The surface this nanobody covers on its target, a DUF424 domain-containing protein, is built largely from strands and loops, with a short helical stretch contributing aromatic side chains. It mixes hydrophobic patches with polar backbone groups and several arginines.

Target: MFCRVHERFEADGSVTRVAAVCDAKLLGKKFESGGRVLDLKVHRSFYEGKRASAKEVLELLGGCKSANLVGEKAVACGKKAFGRAPSYKIKGVPVLLVFKA

Starting nanobody: EVQLVESGGGLVQAGGSLRLSCAASGFTSRIENFDWYRQAPGKQRVVVASITIDGDTAYSNSVKGRFTISRDNAKNTVYLQMNSLKPEDTAVYYCAAITLTGTFSPRQYWGQGTQVTVSS

In silico complex, binder last:
Amino acid sequence: MFCRVHERFEADGSVTRVAAVCDAKLLGKKFESGGRVLDLKVHRSFYEGKRASAKEVLELLGGCKSANLVGEKAVACGKKAFGRAPSYKIKGVPVLLVFKA
Amino acid sequence: EVQLVESGGGLVQAGGSLRLSCAASGFTSRIENFDWYRQAPGKQRVVVASITIDGDTAYSNSVKGRFTISRDNAKNTVYLQMNSLKPEDTAVYYCAAITLTGTFSPRQYWGQGTQVTVSS
């Protein structure tokens, strides 16, 4: 998998850490279904930081308030770290968007 | 101005039902996910139900089988049908929405909450 942490500076001066995780084989591809688009070519830089194992991804997710996860391996890690959350699919590719409570 | 406005809370006896609504306005991006959270007095806020733009759902164990989340994408509105209510369901219920920024980063927005009180 590839992963990257983004820091968003909030209006109140706090910092929100966002994990972006994607299965390595999906980067650079585009998926379309039912008028929806998952463009991992345009958004490659959002996900492509370092290569990481599932263990490394789970550790990274523990330090983040939210995550955007794409692919079966990435989404499985997100569900382990954030618990019960629904995912959706675009052309069979699962996508998970989560926030800690 | 982005707003989430909850309604439909109130006082109900145990075994009763309530339907919560949350109307979203002022959003320039589609809402990917809606969540319902609740916060009982002195407790942490916890998620009880979630729904994606495609209608996929997830529930906490404490509400599964009793609560049903649904959404109307045309109205940007999410609902929580609460059946078989118990005193332990007493809480402030909050609506939350998740959008994606132009750089694909998720953002979360909150409503102000609606009180649900379940008497024994």
């Amino acid at each position: 998998m590839f992963c990257r942490v983004h820091e968003r500076f909030e209006a109140d001066g706090s910092v929100t850490r966002v994990a972006a995780v994607c299965d390595a084989k999906l980067l650079g591809k585009k998926f379309e279904s039912g008028g929806r688009v998952l463009d991992l070519k345009v958004h490659r830089s959002f996900y492509e930081g370092k290569r990481a194992s599932a263990k490394e991804v789970l550790e990274l997710l523990g330090g983040c308030k939210s995550a955007n996860l794409v692919g079966e391996k990435a989404v499985a890690c997100g569900k382990k770290a954030f618990g019960r959350a629904p995912s959706y699919k675009i052309k069979g590719v699962p996508v998970l968007l989560v926030f800690k409570a | 101005e982005v707003q989430l406005v909850e309604s439909g809370g109130g006082l109900v006896q145990a075994g009763g039902s309530l339907r919560l609504s949350c109307a979203a306005s002022g959003f320039t991006s589609r809402i990917e996910n809606f969540d319902w959270y609740r916060q009982a007095p002195g407790k942490q806020r916890v998620v009880v139900a979630s729904i994606t733009i495609d209608g996929d759902t997830a529930y906490s164990n404490s509400v599964k089988g009793r609560f049903t989340i649904s959404r109307d994408n045309a109205k940007n509105t999410v609902y929580l049908q609460m059946n078989s209510l118990k005193p332990e369901d007493t809480a402030v219920y909050y609506c939350a929405a998740i959008t994606l920024t132009g750089t694909f980063s998720p953002r979360q927005y909150w409503g102000q909450g609606t009180q649900v009180t379940v008497s024994s």

All structures and binding effects here are computed rather than measured, so they may be mistaken. Numbering runs sequentially along each chain and follows no antibody scheme. Residues belong to the binder unless identified as the target's. Each trial mutates the reference, meaning the best design so far, and is judged against it.

Problem: What does p.Glu32Phe/p.Leu100Trp, in CDR1 and CDR3, do to the starting design?

Solution: Predicted affinity falls sharply. In the reference, Glu32 hydrogen-bonds to target Tyr88, and both Glu32 and Leu100 rest against target Leu97. The variant cannot be placed reliably, so its contacts are unknown. The larger rings may crowd this patch, but neither mutation can be singled out.

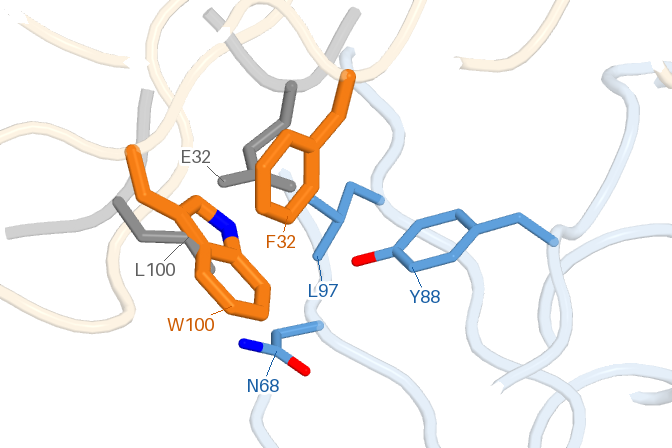
The p.Glu32Phe/p.Leu100Trp sites, with old side chains in gray, new ones in orange, and target Asn68, Tyr88 and Leu97 in blue. Only one of the repeated predictions is pictured each time, with dashes for its possible hydrogen bonds; the description keeps to bonds found in a majority of the models.

Problem: How does CDR3 respond to p.Phe104Leu/p.Pro106Gln?

Solution: By the model, this variant is far less likely to bind. Phe104 nestles among target Leu38, His43, Phe46 and Tyr47, while Pro106 lies against target Val18, Asn68 and Phe99. No dependable binding arrangement emerges after the change. Losing aromatic packing, proline's rigidity or both could be responsible.

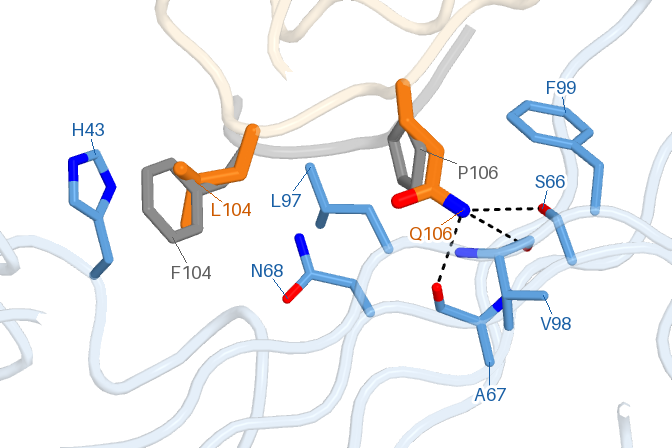
A close view of p.Phe104Leu/p.Pro106Gln with target His43, Asn68, Leu97 and Phe99.

Problem: What follows from p.Leu100Gln alone, in CDR3?

Solution: A much weaker binder is expected. Gln100 still touches target Leu97, as leucine does, but its polar amide is probably a poor partner for that hydrocarbon side chain. Elsewhere, target Tyr88 loses its hydrogen bond from Glu32 and its contact with Asp54.

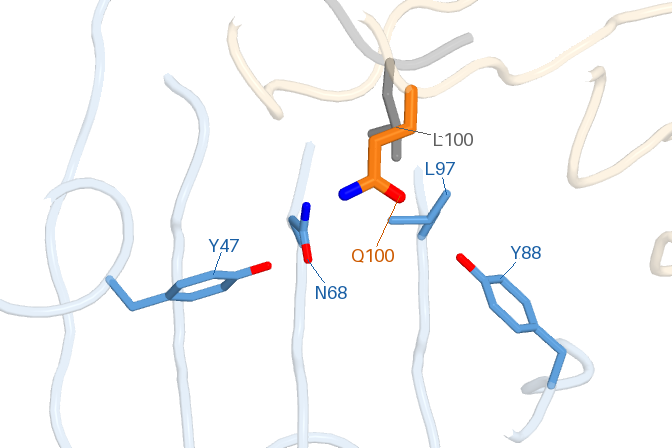
The p.Leu100Gln site with target Tyr47, Asn68, Tyr88 and Leu97.

Problem: Which way does p.Arg107Ile, further along CDR3, move the prediction?

Solution: Predicted affinity falls. Arg107 lies against target Arg8 despite their shared positive charge, whereas Ile107 only grazes target Arg8 and Phe99. Removing a likely repulsion is apparently not enough, and the contacts do not clearly show what arginine contributes.

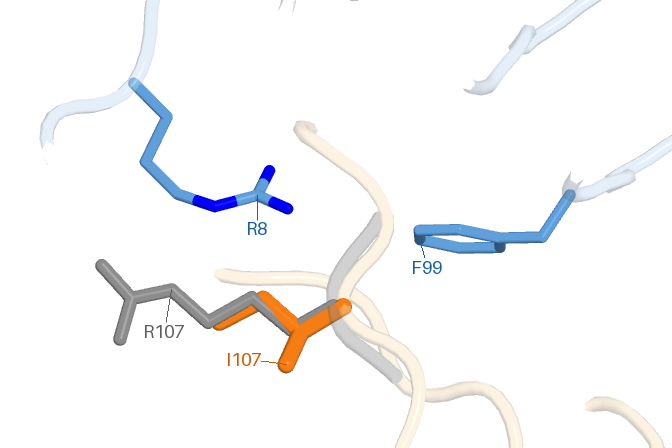
Mutation p.Arg107Ile shown with target Arg8 and Phe99.

Problem: What comes of adding a hydroxyl to CDR3 through p.Phe104Tyr?

Solution: Predicted affinity rises, and this variant becomes the reference. Like phenylalanine, Tyr104 sits against target His43, Phe46 and Tyr47 and bonds through its backbone to target Asn68. It gives up contact with target Leu38 but gains a hydrogen bond to the backbone of target Asp39, which plausibly anchors the ring. Elsewhere, Glu32 settles against target Tyr88, Asp56 meets target Pro86, and Asp54 bonds to the backbone of target Lys89.

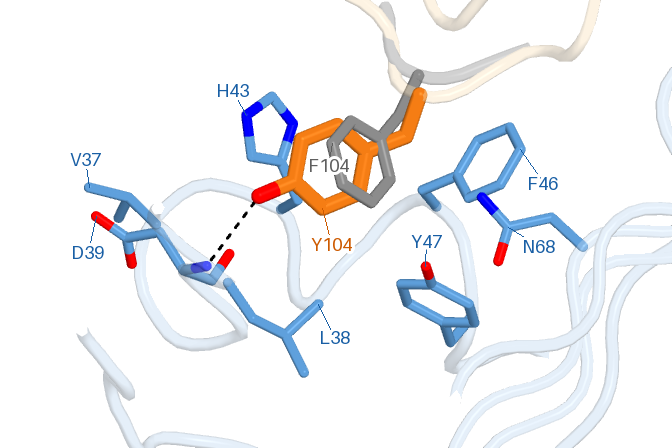
The p.Phe104Tyr site among target Leu38, Asp39, His43, Phe46, Tyr47 and Asn68.

Problem: How does the design fare with p.Asp56Trp/p.Ala58Tyr in CDR2?

Solution: It is expected to be a far weaker binder. Asp56 touches target Pro86 and hydrogen-bonds to the backbone of target Ser87, while Trp56 leans on target Tyr88 instead. Ala58 fits against target Arg84, Ala85 and Pro86, of which Tyr58 keeps only the proline. Asp54 also loses its bond to the target backbone, although Glu32 gains a salt bridge to target Arg36. This stretch may lie too close to the target loop for such bulk.

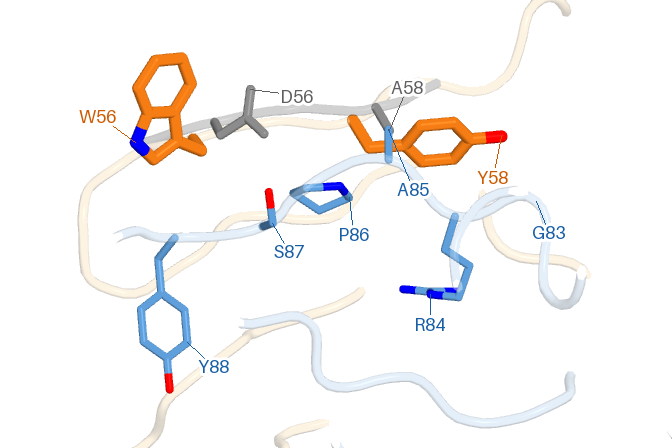
Mutations p.Asp56Trp/p.Ala58Tyr with the target segment from Gly83 to Tyr88.

Problem: What is the effect of p.Glu32Met in CDR1?

Solution: The model makes binding more likely, so Met32 joins Tyr104 in the reference. Glutamate and methionine both contact target Tyr88 and Leu97, and an uncharged side chain probably suits that largely hydrophobic patch better. The gain comes despite losses elsewhere, including the hydrogen bond from Asn33 to the backbone of target Leu97.

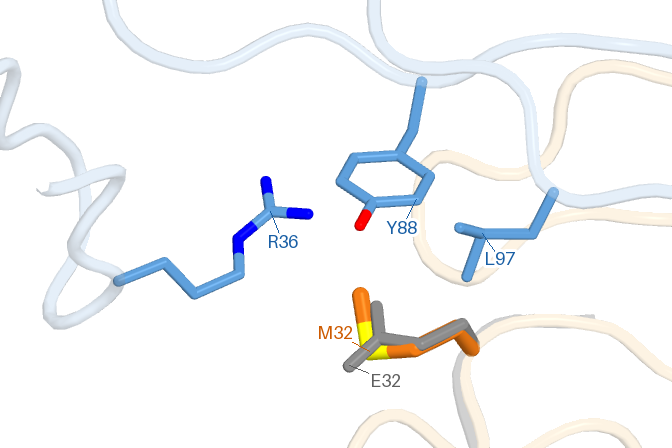
A close view of p.Glu32Met with target Arg36, Tyr88 and Leu97.

Problem: Where does p.Asp54Ser, in CDR2, leave the design?

Solution: Predicted affinity drops steeply. Asp54 forms a salt bridge with target Arg36, touches target Tyr88 and hydrogen-bonds to the backbone of target Lys89. Ser54 offers only a hydrogen bond to target Arg36, and neighbouring Ile53 loses contact with target Tyr88. Serine seems to lack both the charge and the reach for this site.

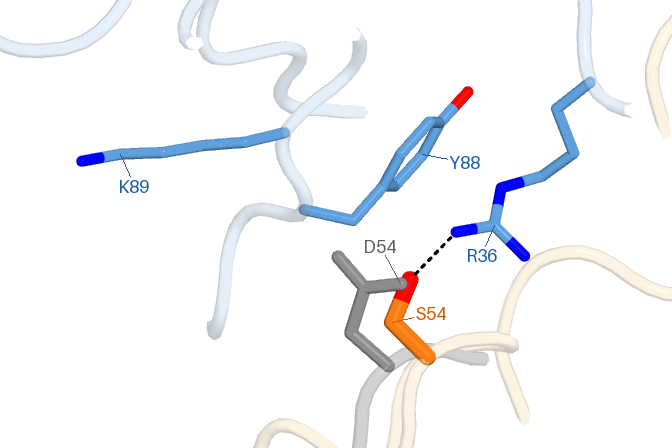
The p.Asp54Ser site with target Arg36, Tyr88 and Lys89.

Problem: What happens when p.Thr52Val swaps a hydroxyl for a methyl in CDR2?

Solution: Predicted affinity is about unchanged, and the reference keeps threonine. Val52 preserves the contacts with target Pro86 and Ser87 and adds target Tyr88. Asn33 regains its bond to the target backbone and Asp56 meets target Pro86, but Asp54 loses its salt bridge. These gains and losses may roughly cancel.

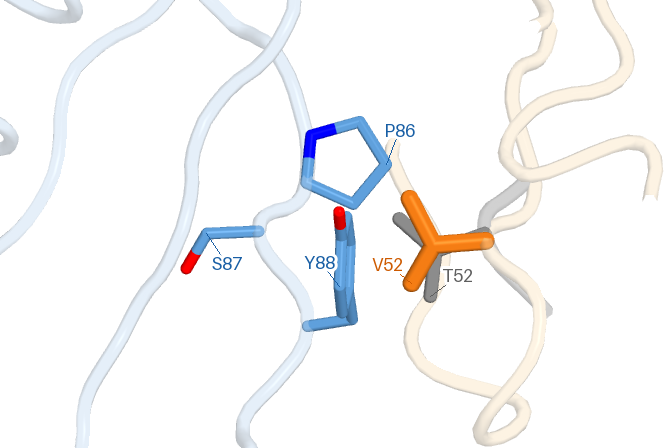
Mutation p.Thr52Val shown with target Pro86, Ser87 and Tyr88.

Problem: What does the model make of p.Asp54Ile/p.Arg107Asp, spanning CDR2 and CDR3?

Solution: It rates the variant far less likely to bind. Asp107 turns the like-charge pairing with target Arg8 into a salt bridge. Ile54, however, keeps only the contact with target Tyr88, giving up the links to target Arg36 and Lys89. Replacing either residue alone is unfavorable in earlier trials, so both mutations may contribute.

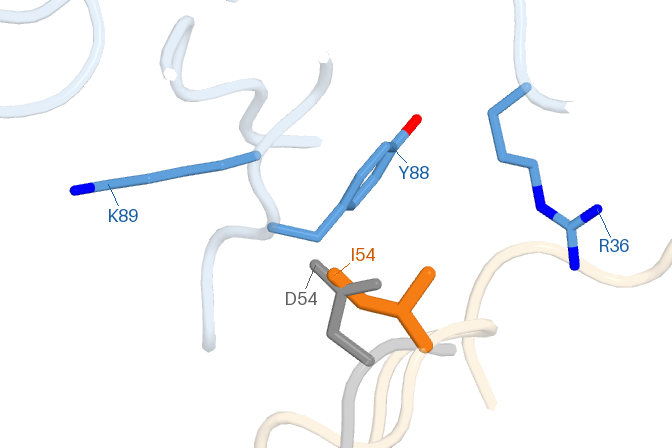
The p.Asp54Ile site with target Arg36, Tyr88 and Lys89.

Problem: How does p.Gln108Asp, near the end of CDR3, turn out?

Solution: The result is expected to bind much more weakly. Gln108 lies against target Phe99, and the variant has no trustworthy placement for comparison. A shorter, charged side chain is plausibly ill suited to covering an aromatic ring.

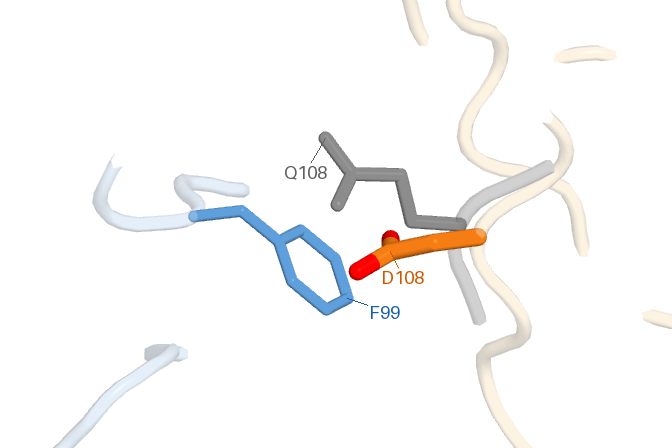
The p.Gln108Asp variant laid onto the earlier design's pose, with target Phe99.

Problem: What should we expect from p.Ile98Leu/p.Tyr104His, both in CDR3?

Solution: A weaker binder is predicted. Leu98 touches target Leu97 and Phe99 just as isoleucine does. His104 keeps the aromatic neighbours of tyrosine, but hydrogen-bonds to target Tyr47 in place of the backbone of target Asp39. The smaller ring may fall short of that anchor, though the altered branching at position 98 could matter too.

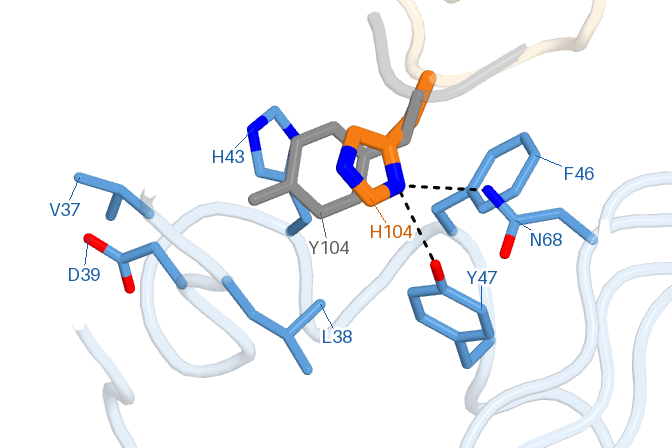
A close view of p.Tyr104His with target Asp39, His43, Phe46, Tyr47 and Asn68.

Problem: How does p.Met32Tyr/p.Ser105Glu, in CDR1 and CDR3, compare with the reference?

Solution: It is expected to be a stronger binder, and both mutations are carried forward. Tyr32 covers target Tyr88 and Leu97, as methionine does. Glu105 stays against target Phe46 and replaces serine's hydrogen bond to target Arg8 with a salt bridge, although the Pro106 backbone loses its bond to that arginine. Arg30, Thr52 and Asp56 also gain contacts. Charge pairing and a broader ring may both help, but this trial cannot separate them.

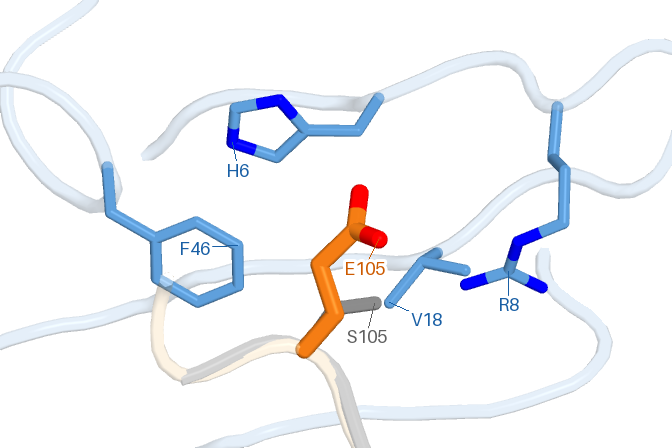
The p.Ser105Glu site with target His6, Arg8, Val18 and Phe46.

Problem: What results from p.Asn33Leu/p.Leu100Gly, again in CDR1 and CDR3?

Solution: There is a large fall in predicted affinity. Asn33 hydrogen-bonds to the backbone of target Leu97, and Leu100 presses against the same residue. Leu33 touches target Pro86 instead, while Gly100 makes no lasting contact. Thr52 and Asp56 also lose their bonds to the backbone of target Ser87. Releasing target Leu97 is a likely cause, with each mutation's share unknown.

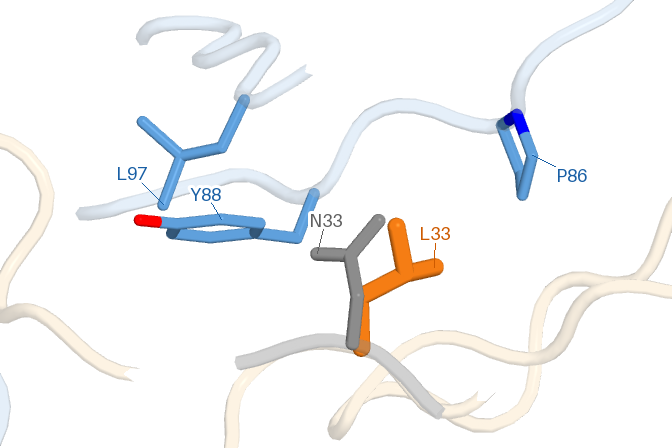
Mutation p.Asn33Leu shown with target Pro86, Tyr88 and Leu97.

Problem: What if p.Arg30Gly/p.Arg107Phe replaces an arginine in each of CDR1 and CDR3?

Solution: Binding becomes less likely, by the model. Arg30 hydrogen-bonds to the backbone of target Gly35 and lies along target Arg36, and glycine sustains neither contact. Phe107 removes the positive charge near target Arg8 but merely brushes target Phe99, so it probably offers little in return. Either mutation could account for the decline.

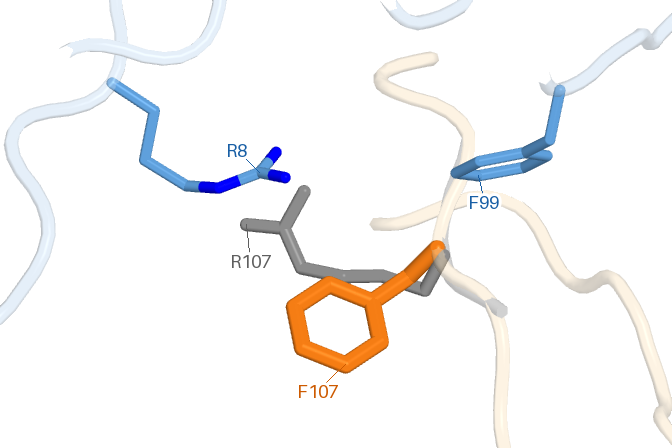
A close view of p.Arg107Phe with target Arg8 and Phe99.

Problem: How does CDR2 take p.Thr52Pro/p.Ile53Val?

Solution: Predicted affinity falls a long way. Pro52 still touches target Pro86 and Ser87 but lacks threonine's hydrogen bond to the backbone of that serine. Val53 keeps isoleucine's contact with target Tyr88 and loses target Arg36. Asp54 and Asp56 shed contacts as well, which suggests that the pair of mutations disturbs the wider loop.

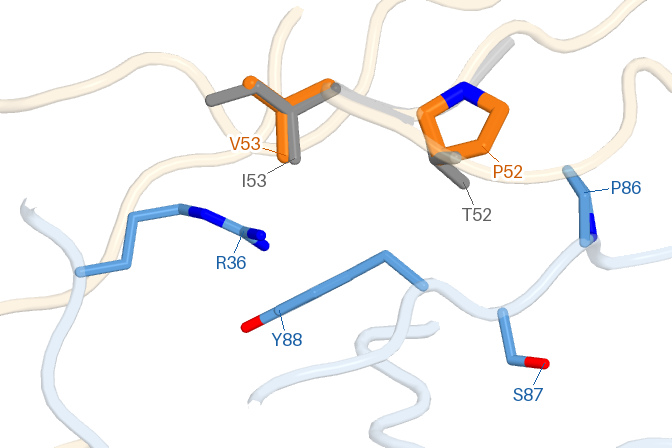
Mutations p.Thr52Pro/p.Ile53Val with target Arg36, Pro86, Ser87 and Tyr88.

The best design overall carries p.Glu32Tyr/p.Phe104Tyr/p.Ser105Glu and is expected to be a far stronger binder than the starting nanobody. Its interface is modelled with confidence.

Final nanobody: EVQLVESGGGLVQAGGSLRLSCAASGFTSRIYNFDWYRQAPGKQRVVVASITIDGDTAYSNSVKGRFTISRDNAKNTVYLQMNSLKPEDTAVYYCAAITLTGTYEPRQYWGQGTQVTVSS

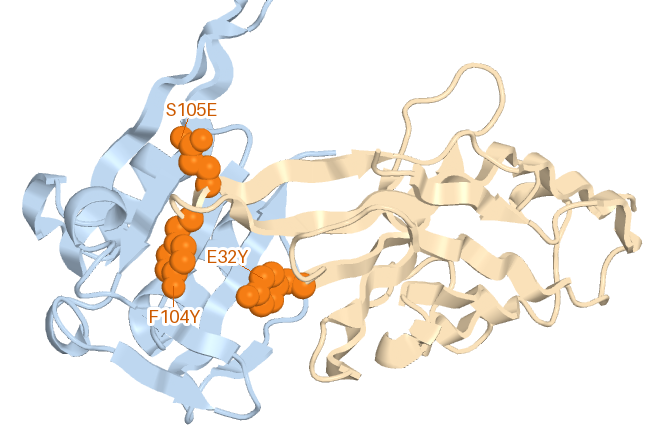
The whole final complex, with the target in pale blue, the binder in pale orange, and side chains that differ from the start as orange spheres.

What, then, does this target want? In CDR3, the predictions favor tyrosine at position 104, with its ring among target His43, Phe46 and Tyr47 and its hydroxyl reaching the target backbone. Around target Tyr88, Leu97 and Phe99, they favor uncharged packing: methionine or tyrosine at binder position 32, leucine at 100 and glutamine at 108. Glutamate at 105, opposite target Arg8, is favored in company with Tyr32. The best design also retains Asn33, Ile98 and Pro106, though none is tested alone.

In CDR2, the predictions favor aspartate at 54, facing target Arg36, and compact residues along the target loop around Pro86, with threonine and valine about equal at 52. They disfavor large rings at 56 and 58 together, a polar amide at 100 and aspartate at 108. They also caution against removing a charge merely because it looks misplaced, since every variant that replaces Arg107 is predicted to bind more weakly.